Client: The target is a YdhG-like domain-containing protein from an unclassified Arcobacter, possibly one domain of it: MQYDIDINGPYKELFLYVRELLISFEDMSEKRTSHITSFHCEGSGICYIKTHDTGLTIAMFKGAYLKDEHTLFSGLGKTIRHMYMANKKDIKKDILLEYFQNAIVYNIEKEEKKLMAKLYKKNKVSY

The starting nanobody, numbered sequentially along its chain, is: QVQLVESGGGLVQAGGSLRLSCAASRRGRYLYVRAWFRQAPGKEREFVAKIEKFTGSTTYGDSVKGRFTISRDNAEYLVYLQMDSLKPEDTAVYYCAADRYPPKNVSESAFSYWGQGTQVTVSS

Structure prediction before any mutation:
Amino acid sequence: MQYDIDINGPYKELFLYVRELLISFEDMSEKRTSHITSFHCEGSGICYIKTHDTGLTIAMFKGAYLKDEHTLFSGLGKTIRHMYMANKKDIKKDILLEYFQNAIVYNIEKEEKKLMAKLYKKNKVSY
Amino acid sequence: QVQLVESGGGLVQAGGSLRLSCAASRRGRYLYVRAWFRQAPGKEREFVAKIEKFTGSTTYGDSVKGRFTISRDNAEYLVYLQMDSLKPEDTAVYYCAADRYPPKNVSESAFSYWGQGTQVTVSS
């Protein structure tokens, strides 16, 4: 599992620090694969985290749809945006928590919109 | 749905103190900002104080600066308003308010969730 590589490498403390911030959110679930450690909340993905030889990447699955108030996002993908850390001081704790919560709120609001759209469409089409 | 419930209102003598509490339902765990507003009879609803979840940053209305203190207990989804040096003009219904996002300003339109209110009466 990629998790075992991350917790035995030179950035294990940074990995575990960011992991603890993510799991501090109630109902956050962690999924471990051979490639990534991912986090899910409110019916959908939030991010994954992974160490490299130079630091930690936090990949926000829906980063393209999130407001980047602190100019932390990089990447040109359709939906995913990345944040990078080499140590704890690179991004303030409160800012990390804000970004993670914004992703959770995005999932909540997307599910609310989906439910309302299904109810509206079902009623309209039935006629 | 997020639900907000105020408590701690009542009758108090001028110069006295009260502490209001605002409890949020568990669905309020993702609120970014919590605030207090008040409405005196025949007046518009007035901003009193707000507090941000992560930074703990506070903002106060000019009429209450130095006398009122907003505080929070995020673990219990609680927000408090400590009201000291109370005056008869502080008599109002006090409302807890909140939003999922950083508010653009301190107007009531910046807040999506509201409690039912609690009466505070300050006698001379």

Where does it sit?

Consultant: Against the target's helical stretch from Asp94 to Glu112, and loops bearing Glu26, Asp27 and Glu42. Structures and binding verdicts alike are computed, not measured. Each candidate is compared with the parent, the best design so far.

Client: What does the replacement R27Q do? The binder's Arg27, in CDR1, has no steady target contact.

Consultant: It is predicted to impair binding severely, and no reliable pose emerges. The contacts don't explain this, though positive charge may help near an acidic surface.

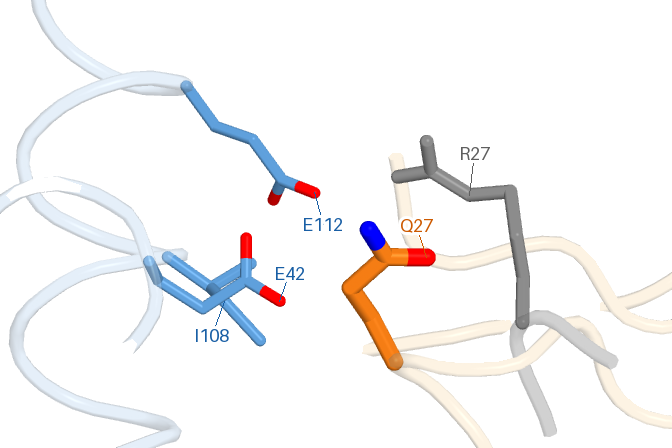
R27Q near target Glu42, Ile108 and Glu112, with the old side chain gray, the new one orange and target residues blue. Dashes in these pictures mark polar contacts in a single prediction; a bond that most other predictions lack is treated as absent in the text.

Client: And Y32I? CDR1's Tyr32 rests against target Glu98.

Consultant: The predicted effect is strongly negative. The complex cannot be modelled confidently; perhaps isoleucine is too short to replace the ring.

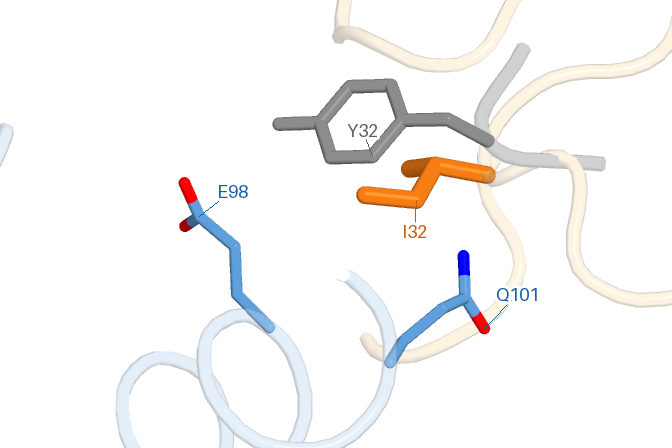
Y32I with target Glu98 and Gln101.

Client: What about L31V/F54L? CDR1's Leu31 grazes target Gln101, while CDR2's Phe54 lies against target Phe25, Asp94, Leu97, Glu98 and Gln101.

Consultant: This candidate is far inferior by the score, with no dependable pose. Losing the broad ring is a plausible cause, but the replacements aren't separated.

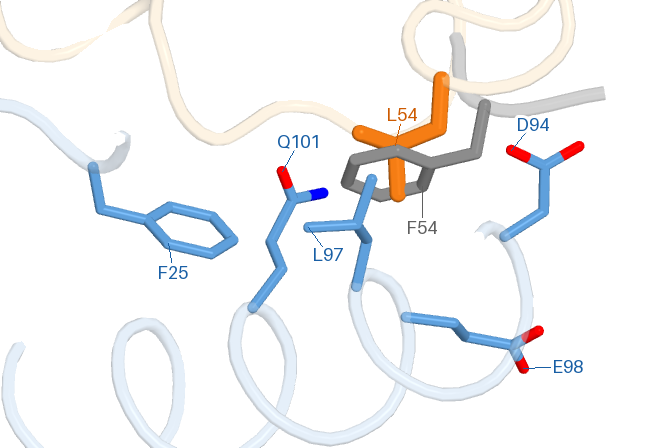
F54L with target Phe25, Asp94, Leu97, Glu98 and Gln101.

Client: In CDR3, Arg100 touches target Val105 and forms salt bridges with Glu109 and Glu112. How does R100F fare?

Consultant: It is predicted to impair binding. Phenylalanine keeps the Val105 contact but cannot pair with glutamates. Binder Arg27 picks up target Glu42 and Ile108, apparently without compensating.

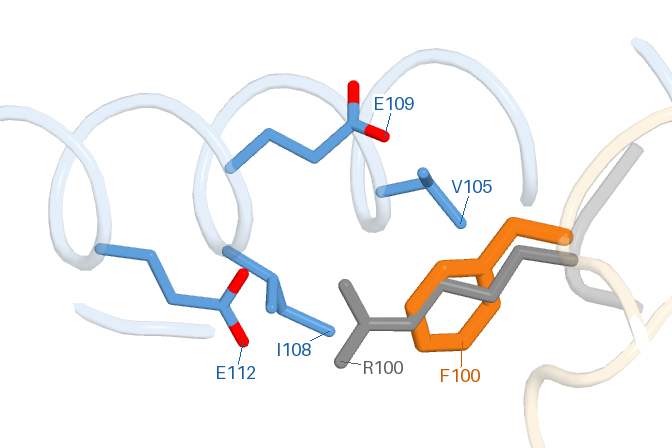
R100F with target Val105, Ile108, Glu109 and Glu112.

Client: Take R26H/P102K. CDR1's Arg26 forms salt bridges with target Glu26 and Asp27; CDR3's Pro102 has no stable partner.

Consultant: The predicted effect is positive, so this becomes the parent. His26 hydrogen-bonds to target Glu26, and Lys102 forms a salt bridge with target Glu69. That new charge pair may help, though neither replacement can be credited alone.

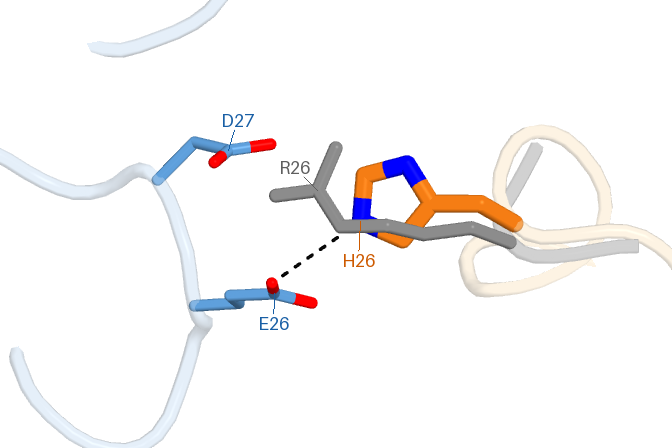
R26H with target Glu26 and Asp27.

Client: What of R100Y, where the arginine still meets target Val105, Glu109 and Glu112?

Consultant: It is inferior by the score. Tyrosine, like phenylalanine, retains only Val105, suggesting that the charge matters here.

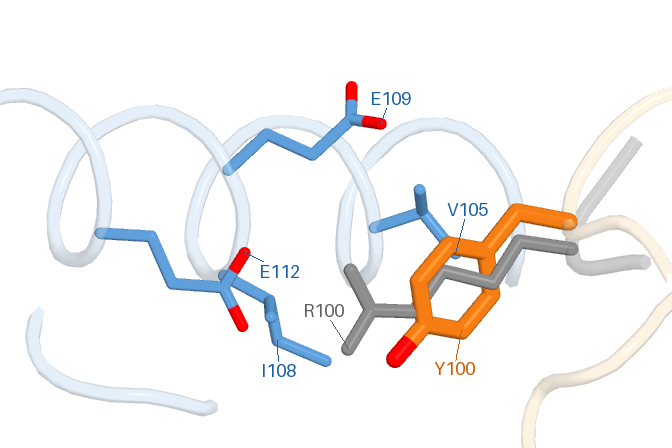
R100Y with target Val105, Ile108, Glu109 and Glu112.

Client: CDR2's Lys53 hydrogen-bonds to target Gln101. What happens with K53L?

Consultant: Binding is predicted to be greatly impaired, and the placement becomes uncertain. Leucine's side chain offers neither a hydrogen bond nor a charge, and either loss could matter.

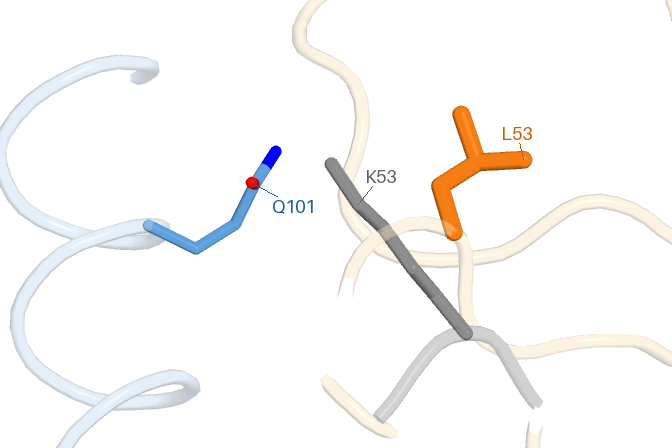
K53L with target Gln101.

Client: And R29F? CDR1's Arg29 makes salt bridges with target Asp27 and Glu42.

Consultant: The predicted effect is sharply negative. Phenylalanine merely leans on target Glu26. Binder His26 and Lys53 also lose their hydrogen bonds, and Phe54 leaves target Asp94, so the arginine's charge pairing may steady the wider interface.

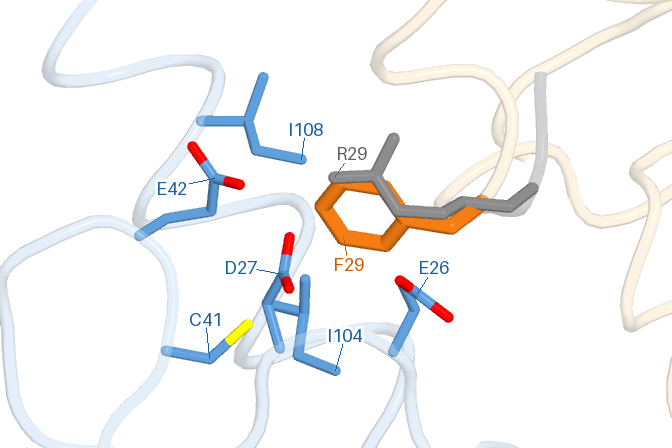
R29F with target Glu26, Asp27, Cys41, Glu42, Ile104 and Ile108.

Client: How about T55G? CDR2's Thr55 sits against target Asp94.

Consultant: The score is essentially unchanged, and the parent stays. Glycine's backbone hydrogen-bonds to Asp94, possibly offsetting the lost packing.

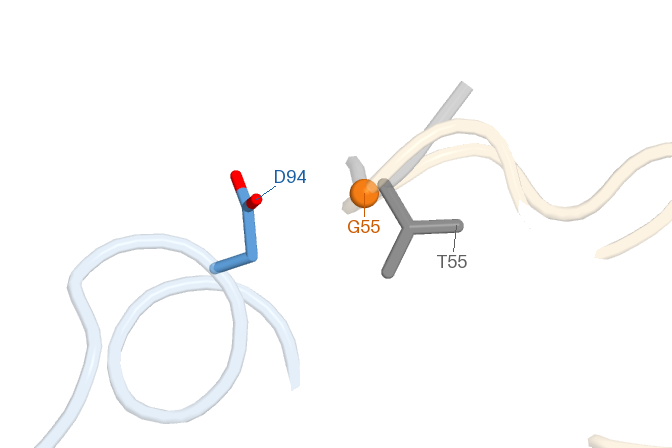
T55G with target Asp94.

Client: CDR1's Tyr30 packs against target Gln101, Ile104 and Ile108, and its backbone hydrogen-bonds to Gln101. What does Y30S do?

Consultant: It is predicted to impair binding. The backbone bond survives but the packing goes, presumably because serine cannot cover the isoleucines. Binder Arg29 gains a bond to target Glu26's backbone, while His26 loses its bond to that residue.

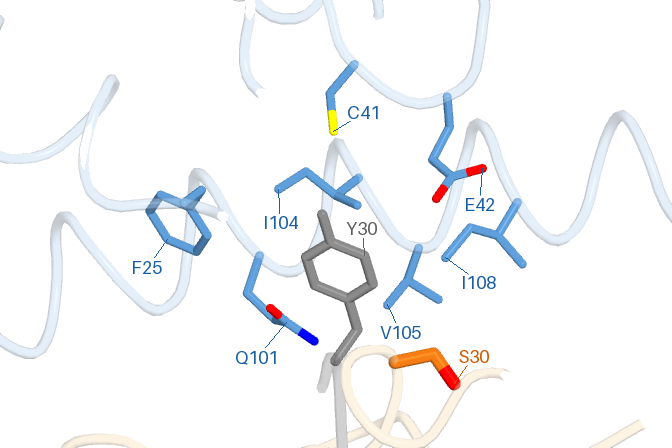
Y30S with target Phe25, Cys41, Glu42, Gln101, Ile104, Val105 and Ile108.

Client: What about Y101W? CDR3's Tyr101 lies on target Val105 and Glu109, hydrogen-bonding to the latter.

Consultant: It is superior by the score and becomes the parent. Tryptophan keeps those interactions and adds target Asn102 and Tyr106, so its larger ring probably covers the helix better. Binder Tyr32 gains a hydrogen bond to target Glu98, while Phe54 and Thr55 lose packing against target Phe25 and Asp94, respectively.

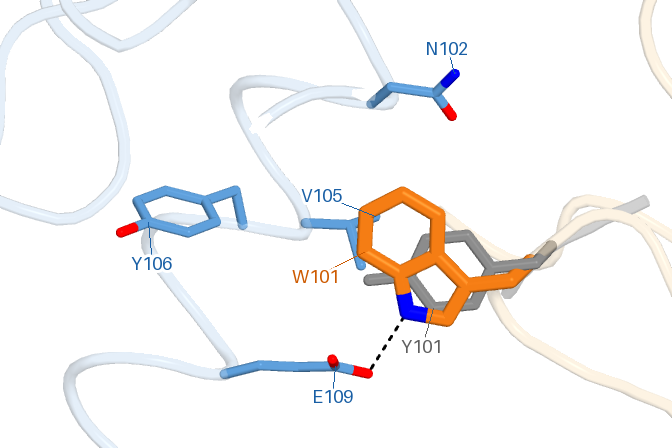
Y101W with target Asn102, Val105, Tyr106 and Glu109.

Client: Consider Y30F/F54Q. Binder Tyr30 now also hydrogen-bonds to target Asp27, and Phe54 covers target Asp94, Leu97, Glu98 and Gln101.

Consultant: The predicted effect is heavily negative. Phe30 keeps the backbone bond and touches target Glu42 and Ile108, but loses Asp27. Gln54 shifts to target Ser24 and Phe25, retaining only Leu97, and binder Tyr32 leaves target Glu98. The missing hydroxyl at 30, the missing ring at 54, or both could be responsible.

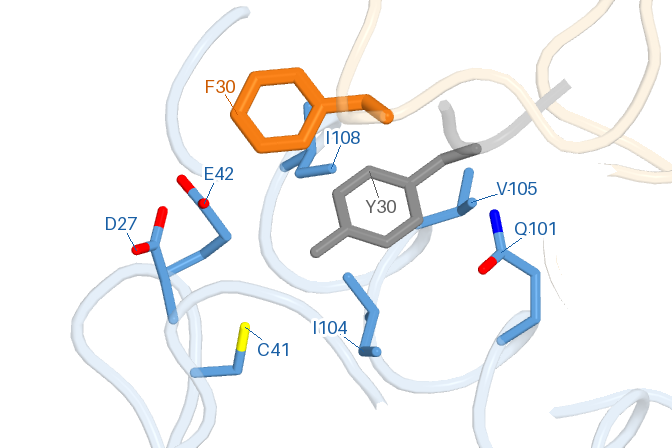
Y30F with target Asp27, Cys41, Glu42, Gln101, Ile104, Val105 and Ile108.

Client: And T55I, with binder Thr55 now just brushing target Asp94?

Consultant: It is predicted to improve binding and is carried forward. Isoleucine only skims target His70 and Ile95. A nonpolar side chain may suit Ile95, but such faint contacts don't really explain the gain.

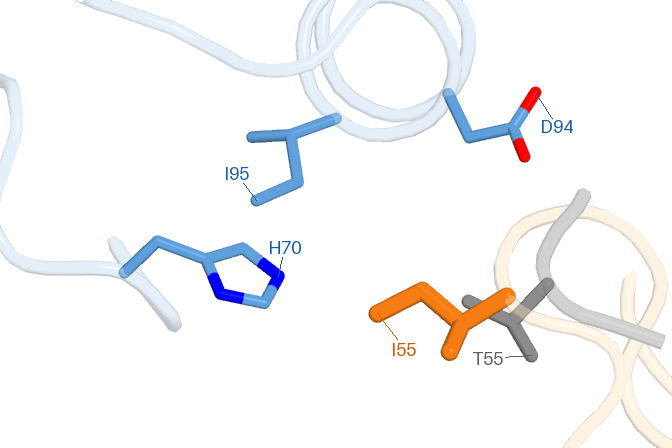
T55I with target His70, Asp94 and Ile95.

Client: What does F54P do? The binder's ring still covers target Asp94, Leu97, Glu98 and Gln101.

Consultant: It is far inferior by the score and yields no trustworthy pose. Proline removes the aromatic surface and may also distort CDR2.

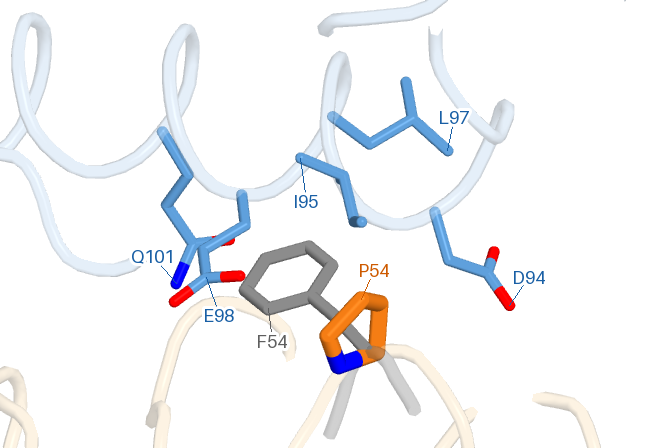
F54P laid onto the parent's pose, with target Asp94, Ile95, Leu97, Glu98 and Gln101.

Client: How does L31W/Y32Q fare? Binder Leu31 hardly reaches target Gln101, while Tyr32 packs against and hydrogen-bonds to target Glu98.

Consultant: The predicted effect is negative. Trp31's backbone bonds to Gln101, and Gln32 bonds to target Asn102 instead of Glu98. Binder Arg100 and Lys102 regain salt bridges, but Trp101 loses target Tyr106. Giving up Glu98 may be the cost, though the pair obscures each replacement's share.

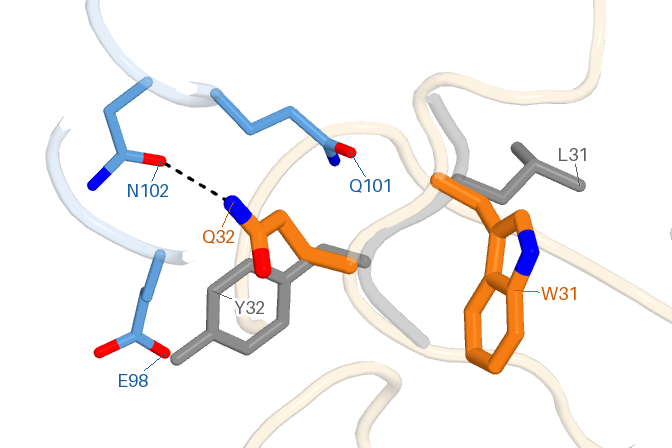
L31W/Y32Q with target Glu98, Gln101 and Asn102.

Client: And Y30Q? Binder Tyr30 contacts target Phe25, Gln101, Ile104 and Ile108, with its hydrogen bonds to Asp27 and Gln101.

Consultant: It is predicted to impair binding drastically, leaving no credible pose. Like serine, glutamine probably cannot replace the ring's packing, though why it fares worse is unclear.

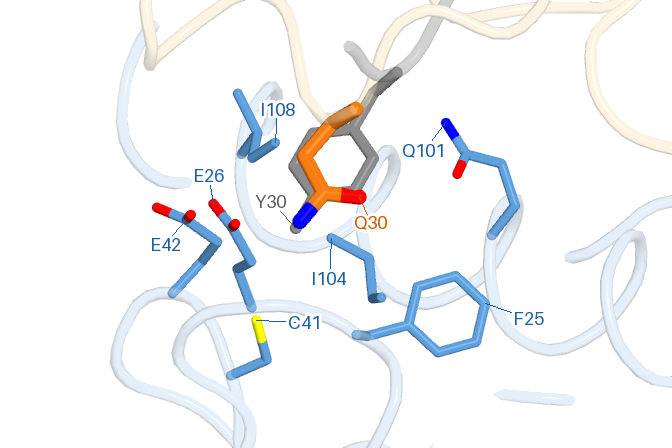
Y30Q with target Phe25, Glu26, Cys41, Glu42, Gln101, Ile104 and Ile108.

Client: What about H26Y? Binder His26 hydrogen-bonds to target Glu26.

Consultant: The predicted effect is neutral, so histidine stays. Tyrosine keeps the bond and adds packing against Glu26, suggesting that either polar ring suffices.

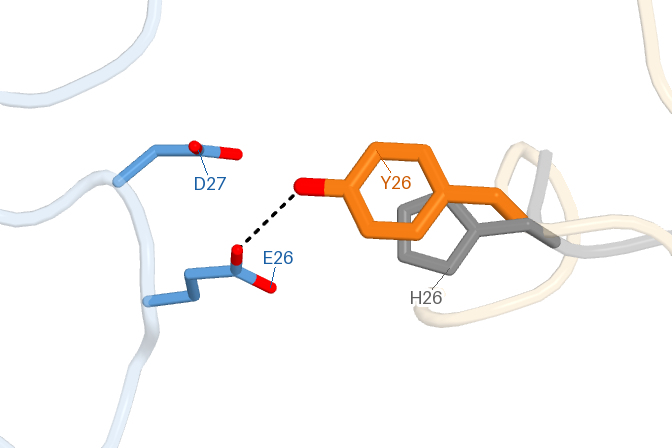
H26Y with target Glu26 and Asp27.

Client: Which design comes out best?

Consultant: The one carrying R26H/T55I/Y101W/P102K, far superior to the start by the score and with a confidently modelled interface: QVQLVESGGGLVQAGGSLRLSCAASHRGRYLYVRAWFRQAPGKEREFVAKIEKFIGSTTYGDSVKGRFTISRDNAEYLVYLQMDSLKPEDTAVYYCAADRWKPKNVSESAFSYWGQGTQVTVSS

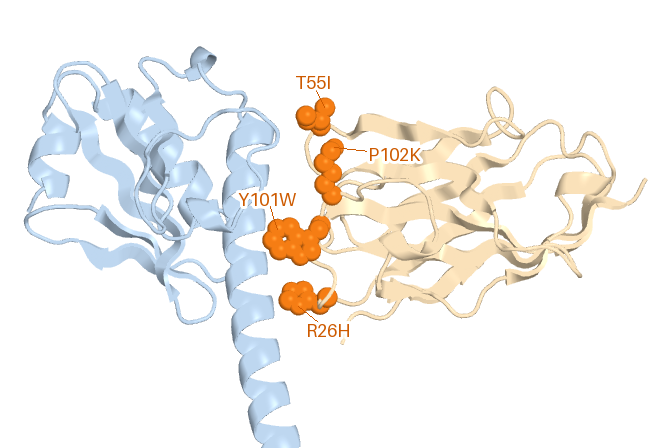
The final complex, with the target pale blue, the binder pale orange and the changed side chains as orange spheres.

Client: So what does this target want from a binder?

Consultant: The predictions favor aromatic rings along its helix: binder Tyr30 over target Ile104 and Ile108, Tyr32 at Glu98, Phe54 around Leu97, and Trp101 across Asn102, Val105, Tyr106 and Glu109.

They also favor positive side chains around those rings: binder Arg29 facing target Asp27, Arg100 facing Glu112, and Lys53 bonding to Gln101. Binder Arg27 is worth keeping despite lacking a steady partner. Binder Lys102 is supported only jointly with His26, and ends up packing against target Glu69 without the salt bridge.

There is more latitude at binder position 26, where histidine and tyrosine score alike, and at 55, where isoleucine is preferred. The predictions argue against neutralizing binder positions 27, 29, 53 and 100, or giving up the rings at 30, 32 and 54.